The target is UPF0235 protein ENQ84_09470, from Chloroflexota.

Target sequence: MTRHNVTLRDGRRGSALFVFVTPRSKRTEIVGLREDDTLHIRLAAPPIAGKANRELIRFLAEFLAVPPSQIEIVAGASGRKKLVSILGLDPDNVQEKLTQLRASSSQHP

Starting nanobody, numbered sequentially along the chain: DVQLQESGGGLVQAGGSLRLSCAASGSVSRIKSIGWWRQAPGKEREFVARITKGGKIELADSVKGRFTISIDSAENTLALQMNRLKPEDTAVYYCFAKILVLYWGQGTQVTVSS

The two are predicted to dock like this:
Amino acid sequence: MTRHNVTLRDGRRGSALFVFVTPRSKRTEIVGLREDDTLHIRLAAPPIAGKANRELIRFLAEFLAVPPSQIEIVAGASGRKKLVSILGLDPDNVQEKLTQLRASSSQHP
Amino acid sequence: DVQLQESGGGLVQAGGSLRLSCAASGSVSRIKSIGWWRQAPGKEREFVARITKGGKIELADSVKGRFTISIDSAENTLALQMNRLKPEDTAVYYCFAKILVLYWGQGTQVTVSS
């Protein structure tokens, strides 16, 4: 079990993302940022919270280049909109990755 | 970079009041919304209140009428006035600031005894 409050309780600053998930997809992939800056991700997993959540954590860990143990769903575990905490990564680096993602999607007329 | 520091937590009897503060520093002009989430032991984090850059205030249903959120723009401090506190309000309260990602403070413990 990941110690989901350790970073905040031991003095390290954390960051979080809002994620909107669409299960039952053929592949797990980022769709883009929604108008409310929520990261939309398709999941190649059934709409069963344990399986979808495990796939989401695996994918985000790969996308952010951090161990899966540093990613925790802190709100919305049973819902489609989730708040995901990221430990051990500079929040500005996560912010920059999302900004690049927005810029890339604007390049497709 | 955004840095957040919470203060004002403590122990209070049910029915009492407490005022939390959050000092924000760094790239504060980029913040789109600022507010509070809380987390009780064994529970998910729960939204409490926020103020958007346009001044819109949103409160969770569980705290409407009891909690008030405000900003002192002269000191870049966010405040949460908590009245008529209940044992169910016991939690660690986290100040947050949102750009694309949410930045968290370290949290401040609020304990409401019955």

All structures and outcomes here were predicted computationally, and none has been tested in the lab.

The first mutant was L100->H, replacing a CDR3 leucine that lay against the target's D37, Q95 and L98. Benchmarked against the starting design, it ranked far lower for predicted binding. No reliable complex emerged, perhaps because a polar ring suits this partly greasy patch poorly.

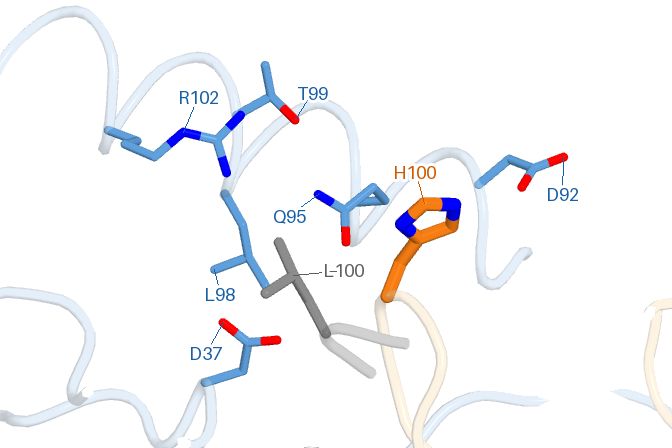
L100->H near target D37, Q95 and L98, with the old side chain gray, the new one orange and target residues blue. Only one of the repeated predictions is pictured each time, with dashes for its possible hydrogen bonds; the discussion ignores those that don't recur across predictions.

Y103->R changed a CDR3 tyrosine that touched target P91 and hydrogen-bonded to D92. With arginine in the binder, predicted affinity fell. It kept the P91 contact but lost the hydrogen bond and formed no salt bridge to compensate, which may explain the drop.

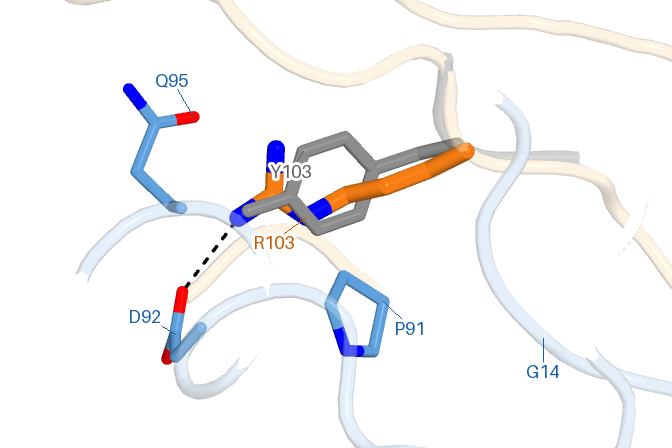
Y103->R beside target P91 and D92.

L100->K/L102->P altered the leucine by target L98 and another CDR3 leucine, which covered target A16 and F18 and paired its backbone with A16. The pair pushed predicted binding sharply downward. The complex could not be modelled dependably; either the added charge or proline's missing backbone NH could have been responsible.

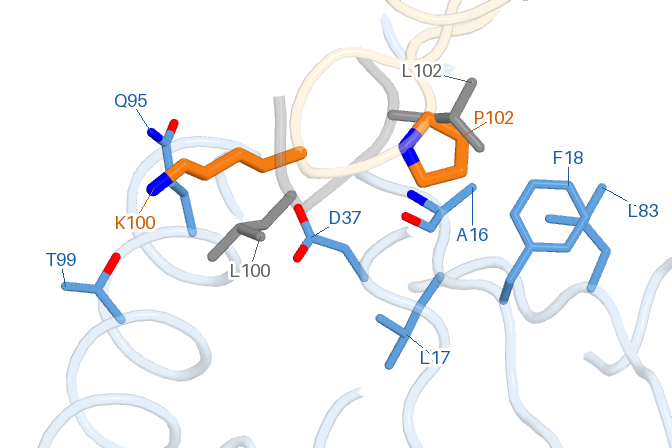
L100->K/L102->P among target A16, F18, D37 and Q95.

I99->V/L102->N shortened a CDR3 isoleucine touching target Q95 and put an amide in place of the leucine over F18. Against the working design, still the original, it ranked lower for predicted binding. N102 kept the backbone pairing and added a hydrogen bond to target A16, but V99 only grazed the target, and the binder's K98 lost its F18 contact and D37 salt bridge. Those losses apparently outweighed the new bond.

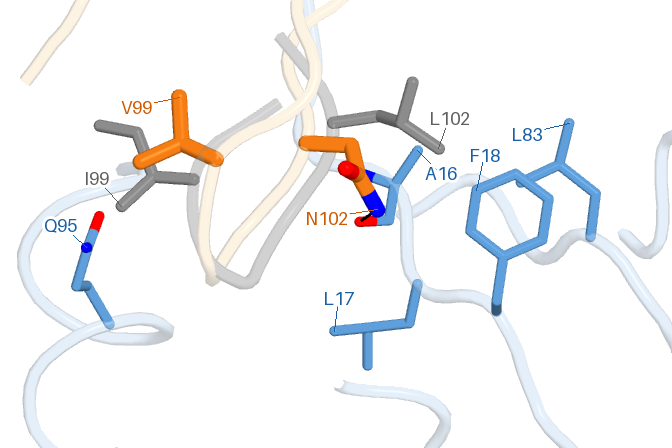
I99->V/L102->N with target A16, F18 and Q95.

L100->N/Y103->F made the residue by target L98 polar and removed the hydroxyl from the tyrosine bonded to D92. With both in place, predicted affinity plunged. There was no trustworthy structure to show which substitution mattered more.

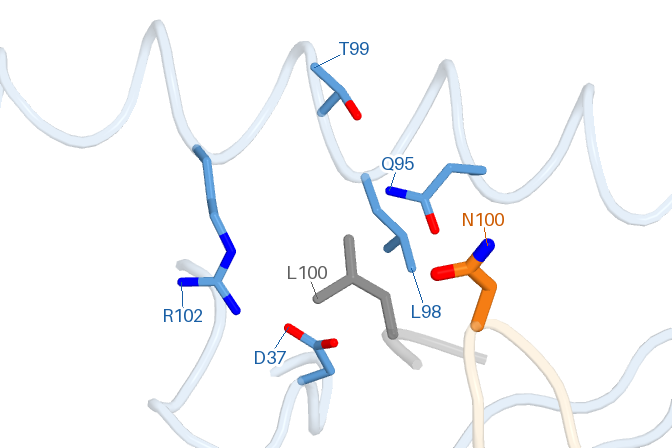
L100->N facing target D37, Q95 and L98.

L102->W/Y103->S enlarged the side chain over target F18 and shrank the one against P91. Together they pushed predicted binding downward. W102 kept leucine's contacts, but S103 hardly reached the target, and the binder's K32 lost its salt bridge to D37. The extra bulk seemed to buy nothing to offset this.

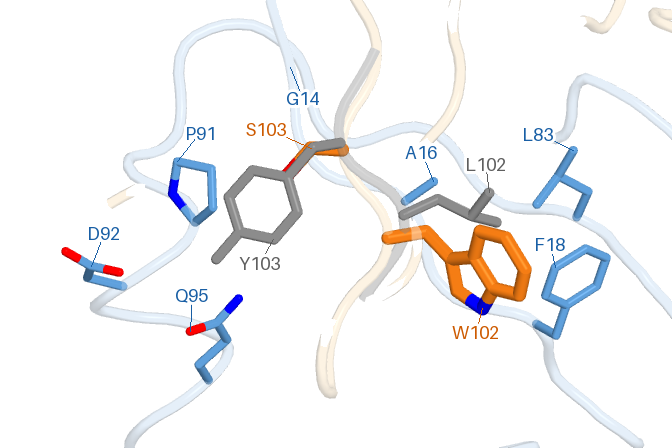
L102->W/Y103->S near target A16, F18, P91 and D92.

K32->N/L102->E replaced the CDR1 lysine paired with target D37 and the leucine over A16 and F18. This mutant ranked far below the working design for predicted binding. Its placement was uncertain, but removing a salt bridge and setting a carboxylate on a hydrophobic surface could both be costly.

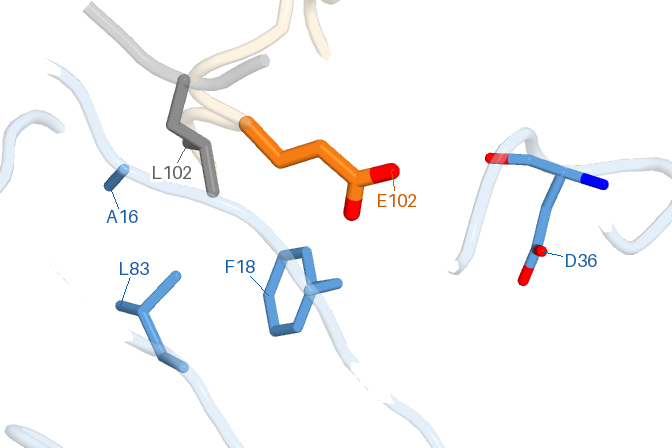
L102->E over target A16 and F18.

I99->Q/L100->K swapped two aliphatic residues around target Q95 for long polar ones. Predicted affinity fell steeply. No convincing binding mode was found, as with the earlier lysine at 100, so the nearby acid D37 was apparently not enough to accommodate a positive charge.

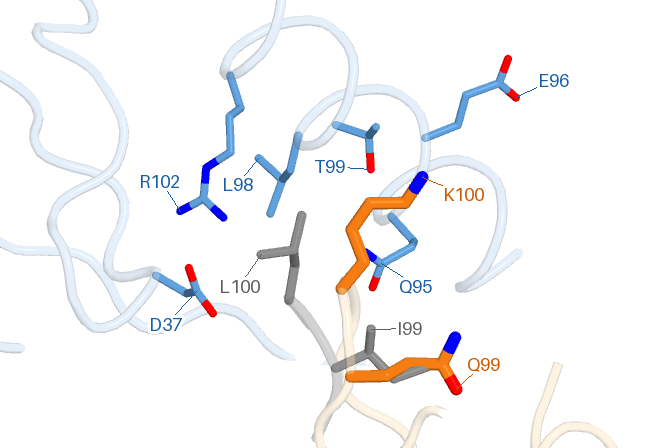
I99->Q/L100->K laid onto the earlier design's pose, by target D37, Q95 and L98.

L100->N came next on its own, again replacing the leucine against target D37, Q95 and L98. It drove predicted binding far downward and left the complex unresolved. Asparagine is close to leucine in size, so polarity was the likely problem, and it could account for the L100->N/Y103->F result unaided.

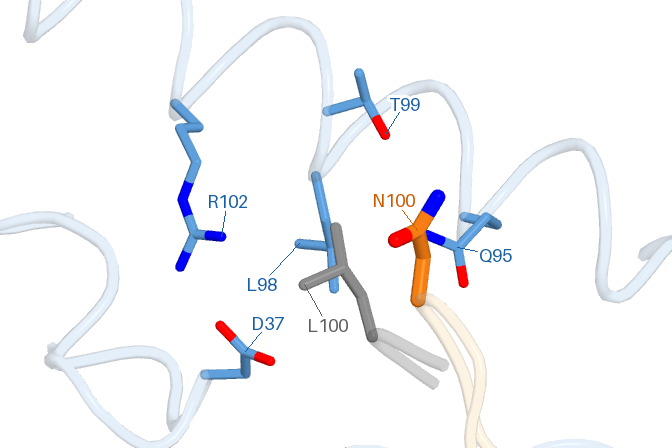
L100->N laid onto the earlier design's pose, near target D37, Q95 and L98.

V101->Y/Y103->N changed a CDR3 valine nestled against target V94, Q95 and L98, along with the tyrosine at P91. Compared with the working design, it ranked much lower for predicted binding. Without a credible structure, crowding at 101 and lost ring contact at 103 both remained possible causes.

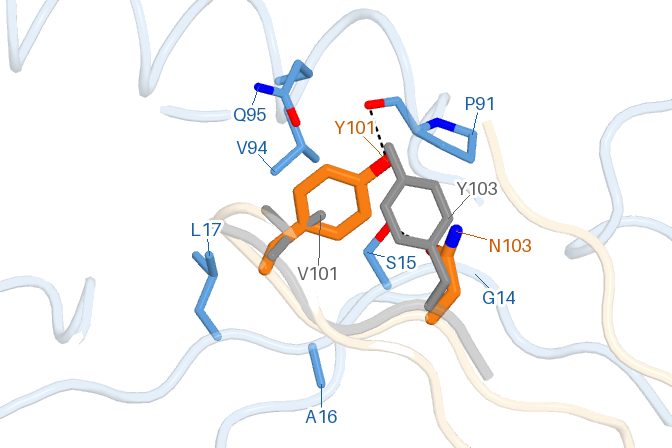
V101->Y/Y103->N with target P91, V94 and Q95.

K98->S/L100->I removed a CDR3 lysine that touched target F18 and paired with D37, and reshaped the leucine by L98. With these in the binder, predicted affinity dropped. I100 kept leucine's contacts and also reached target L33, whereas S98 held no lasting contact, making the missing lysine the likelier cause.

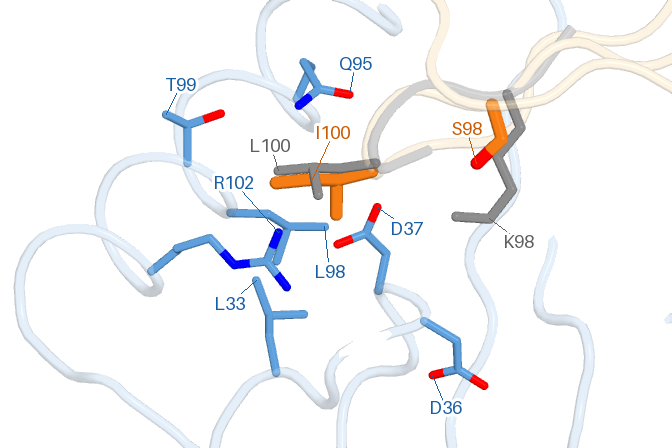
K98->S/L100->I near target L33, D37 and L98.

L100->Y/V101->I enlarged both residues lying against target Q95 and L98. This nudged neither charge nor chain length, yet it pushed predicted binding down. Y100 touched only Q95, I101 shifted toward target L17, and both lost L98 and their backbone hydrogen bonds to Q95. The bulkier pair probably could not sit as snugly on the helix.

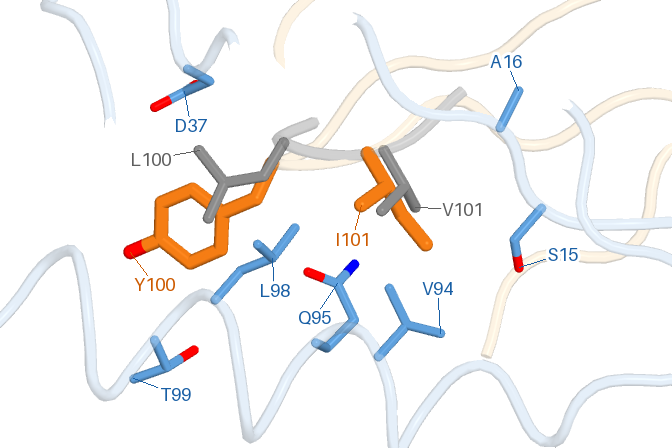
L100->Y/V101->I against target V94, Q95 and L98.

I99->V alone trimmed the isoleucine touching target Q95. It ranked about level with the working design for predicted binding and was not kept. Valine preserved the contact, suggesting that asparagine had been the main liability in I99->V/L102->N.

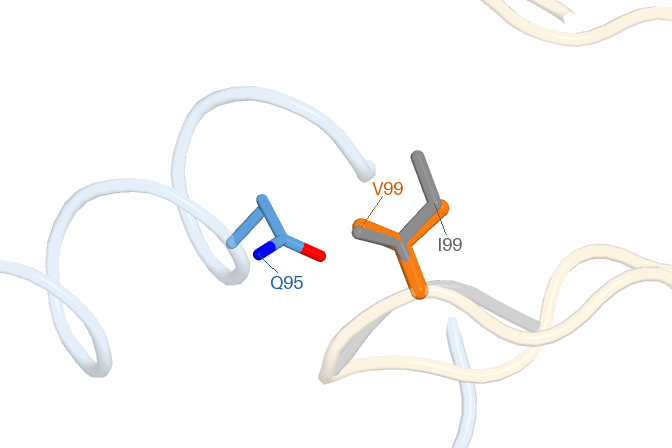
I99->V beside target Q95.

L102->P alone replaced the leucine whose backbone paired with target A16. With proline there, predicted affinity declined. It still touched A16 and F18, but the pairing vanished, the binder shifted, and its K98 lost the D37 salt bridge. Proline cannot donate a backbone hydrogen bond, which likely matters along the edge of a strand.

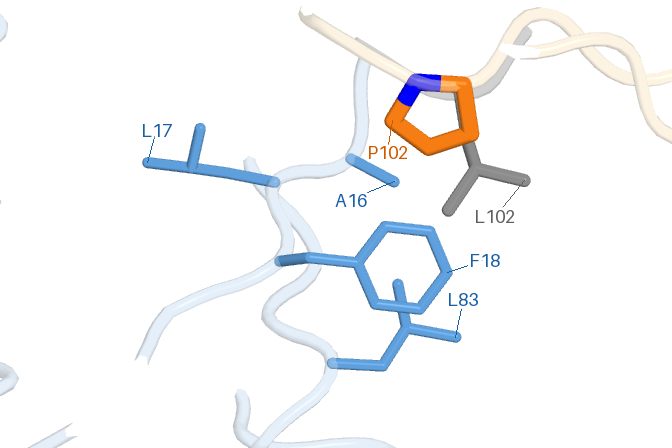
L102->P at target A16 and F18.

L100->M offered a longer, more flexible side chain to the patch of target D37, Q95 and L98. It pushed predicted binding upward and became the working design. Methionine kept leucine's contacts and extended to target T99, while the binder's K98 gained a hydrogen bond to the D36 backbone. Extra reach without added polarity probably helped.

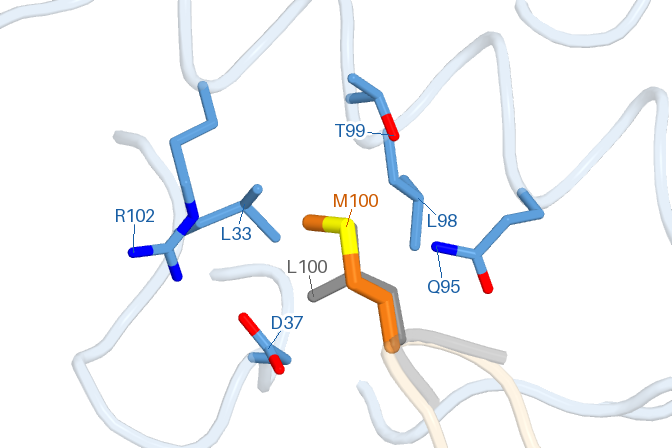
L100->M among target D37, Q95, L98 and T99.

I99->S/Y103->S, made on the methionine design, put serines in place of the residues by target Q95 and P91. It ranked far below that design for predicted binding. No dependable complex was obtained, though serine at 103 had previously been too short to engage P91 well.

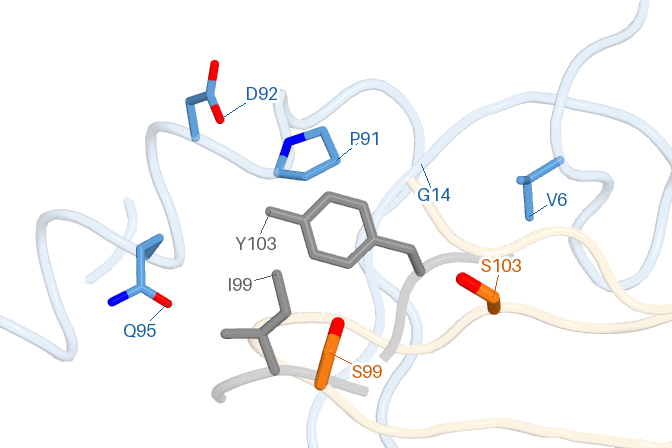
I99->S/Y103->S near target P91, D92 and Q95.

M100->V/L102->G shortened the methionine reaching target T99 and removed the side chain covering A16, F18 and L83. With both in the binder, predicted affinity rose, and this became the working design. V100 still touched target D37, Q95 and L98, and G102 kept the backbone pairing. The binder's F96 now met A16 and F18, and its W104 hydrogen-bonded to target S85. Glycine may have made room for these aromatics, although neither substitution was tested alone.

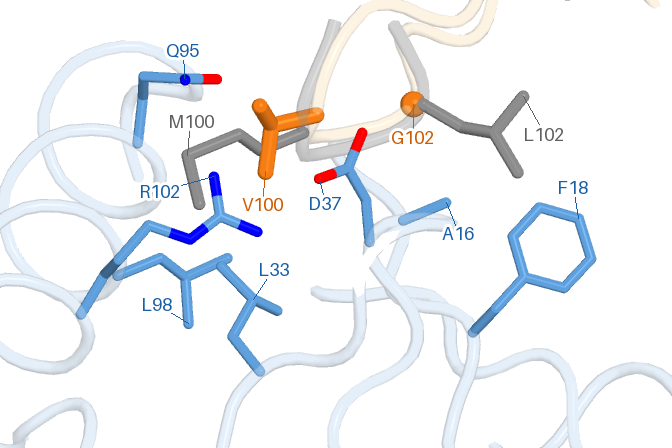
M100->V/L102->G with target A16, F18, D37 and L98.

V101->L/G102->L enlarged the valine against target V94 and Q95 and restored leucine opposite A16. The pair sent predicted binding sharply downward. L101 touched more hydrophobic residues but lost Q95, while the recent F96 contacts and the W104 bond to target S85 disappeared. That fitted the idea that a side chain at 102 competes with F96 for space, though L101 may have shared the blame.

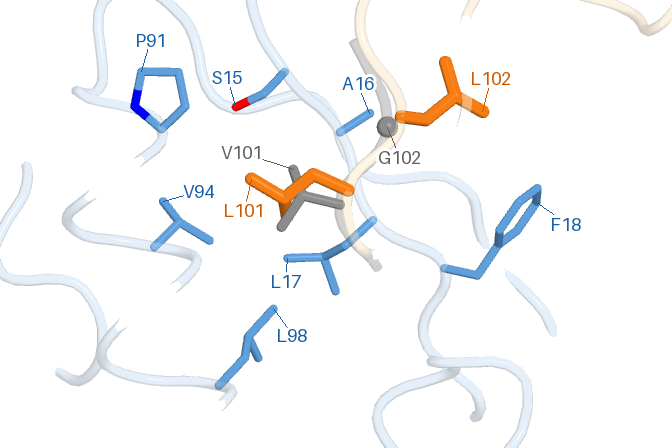
V101->L/G102->L near target A16, F18 and V94.

I99->S/Y103->R changed an isoleucine that by now only brushed target D37, and the tyrosine contacting P91 and D92. Benchmarked against the working design, it ranked higher for predicted binding and was kept. S99 remained peripheral, while R103 touched P91 and formed a salt bridge with target D90. That bridge was absent when arginine was tried earlier, so the remodelled loop may have brought the acid within reach, though a contribution from serine could not be excluded.

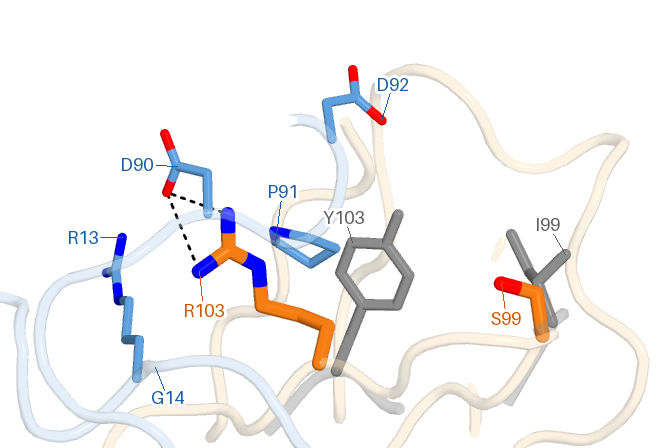
I99->S/Y103->R beside target D90, P91 and D92.

That mutant was the best overall. Carrying I99->S/L100->V/L102->G/Y103->R, it ranked far above the start for predicted binding, with a confidently modelled interface.

Final sequence: DVQLQESGGGLVQAGGSLRLSCAASGSVSRIKSIGWWRQAPGKEREFVARITKGGKIELADSVKGRFTISIDSAENTLALQMNRLKPEDTAVYYCFAKSVVGRWGQGTQVTVSS

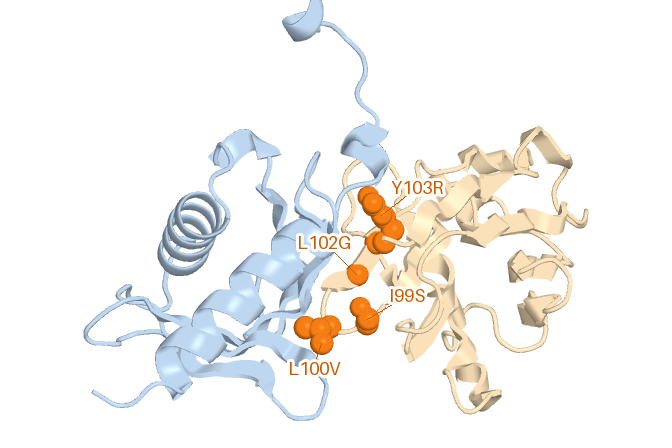
The whole final complex, with the target pale blue, the binder pale orange and the changed side chains as orange spheres.

For this target, the predictions favored a CDR3 that pairs its backbone with the strand at A16 and lays compact hydrophobic residues against the neighboring helix. Binder position 100 did best with a nonaromatic, nonpolar side chain such as methionine or valine, and 101 with its original valine against target V94 and Q95. At 102 the backbone hydrogen bond appeared to matter more than the side chain: glycine, alongside V100, left binder F96 in contact with target A16 and F18.

Around that core, the predictions favored keeping binder K32 near target D37 and K98 against F18, with framework W37 and W104 on the strand surface and E44 and R45 along target V74 to A77. Position 103 seemed to need a large side chain that touches P91 and bonds to a nearby acid, either tyrosine to D92 or, in the remodelled loop, arginine to D90. Position 99 looked more forgiving. The choices to avoid were histidine, lysine or asparagine at 100 and proline at 102, and probably extra bulk at 101 or a short polar residue at 103, though those last two were only tried alongside other substitutions.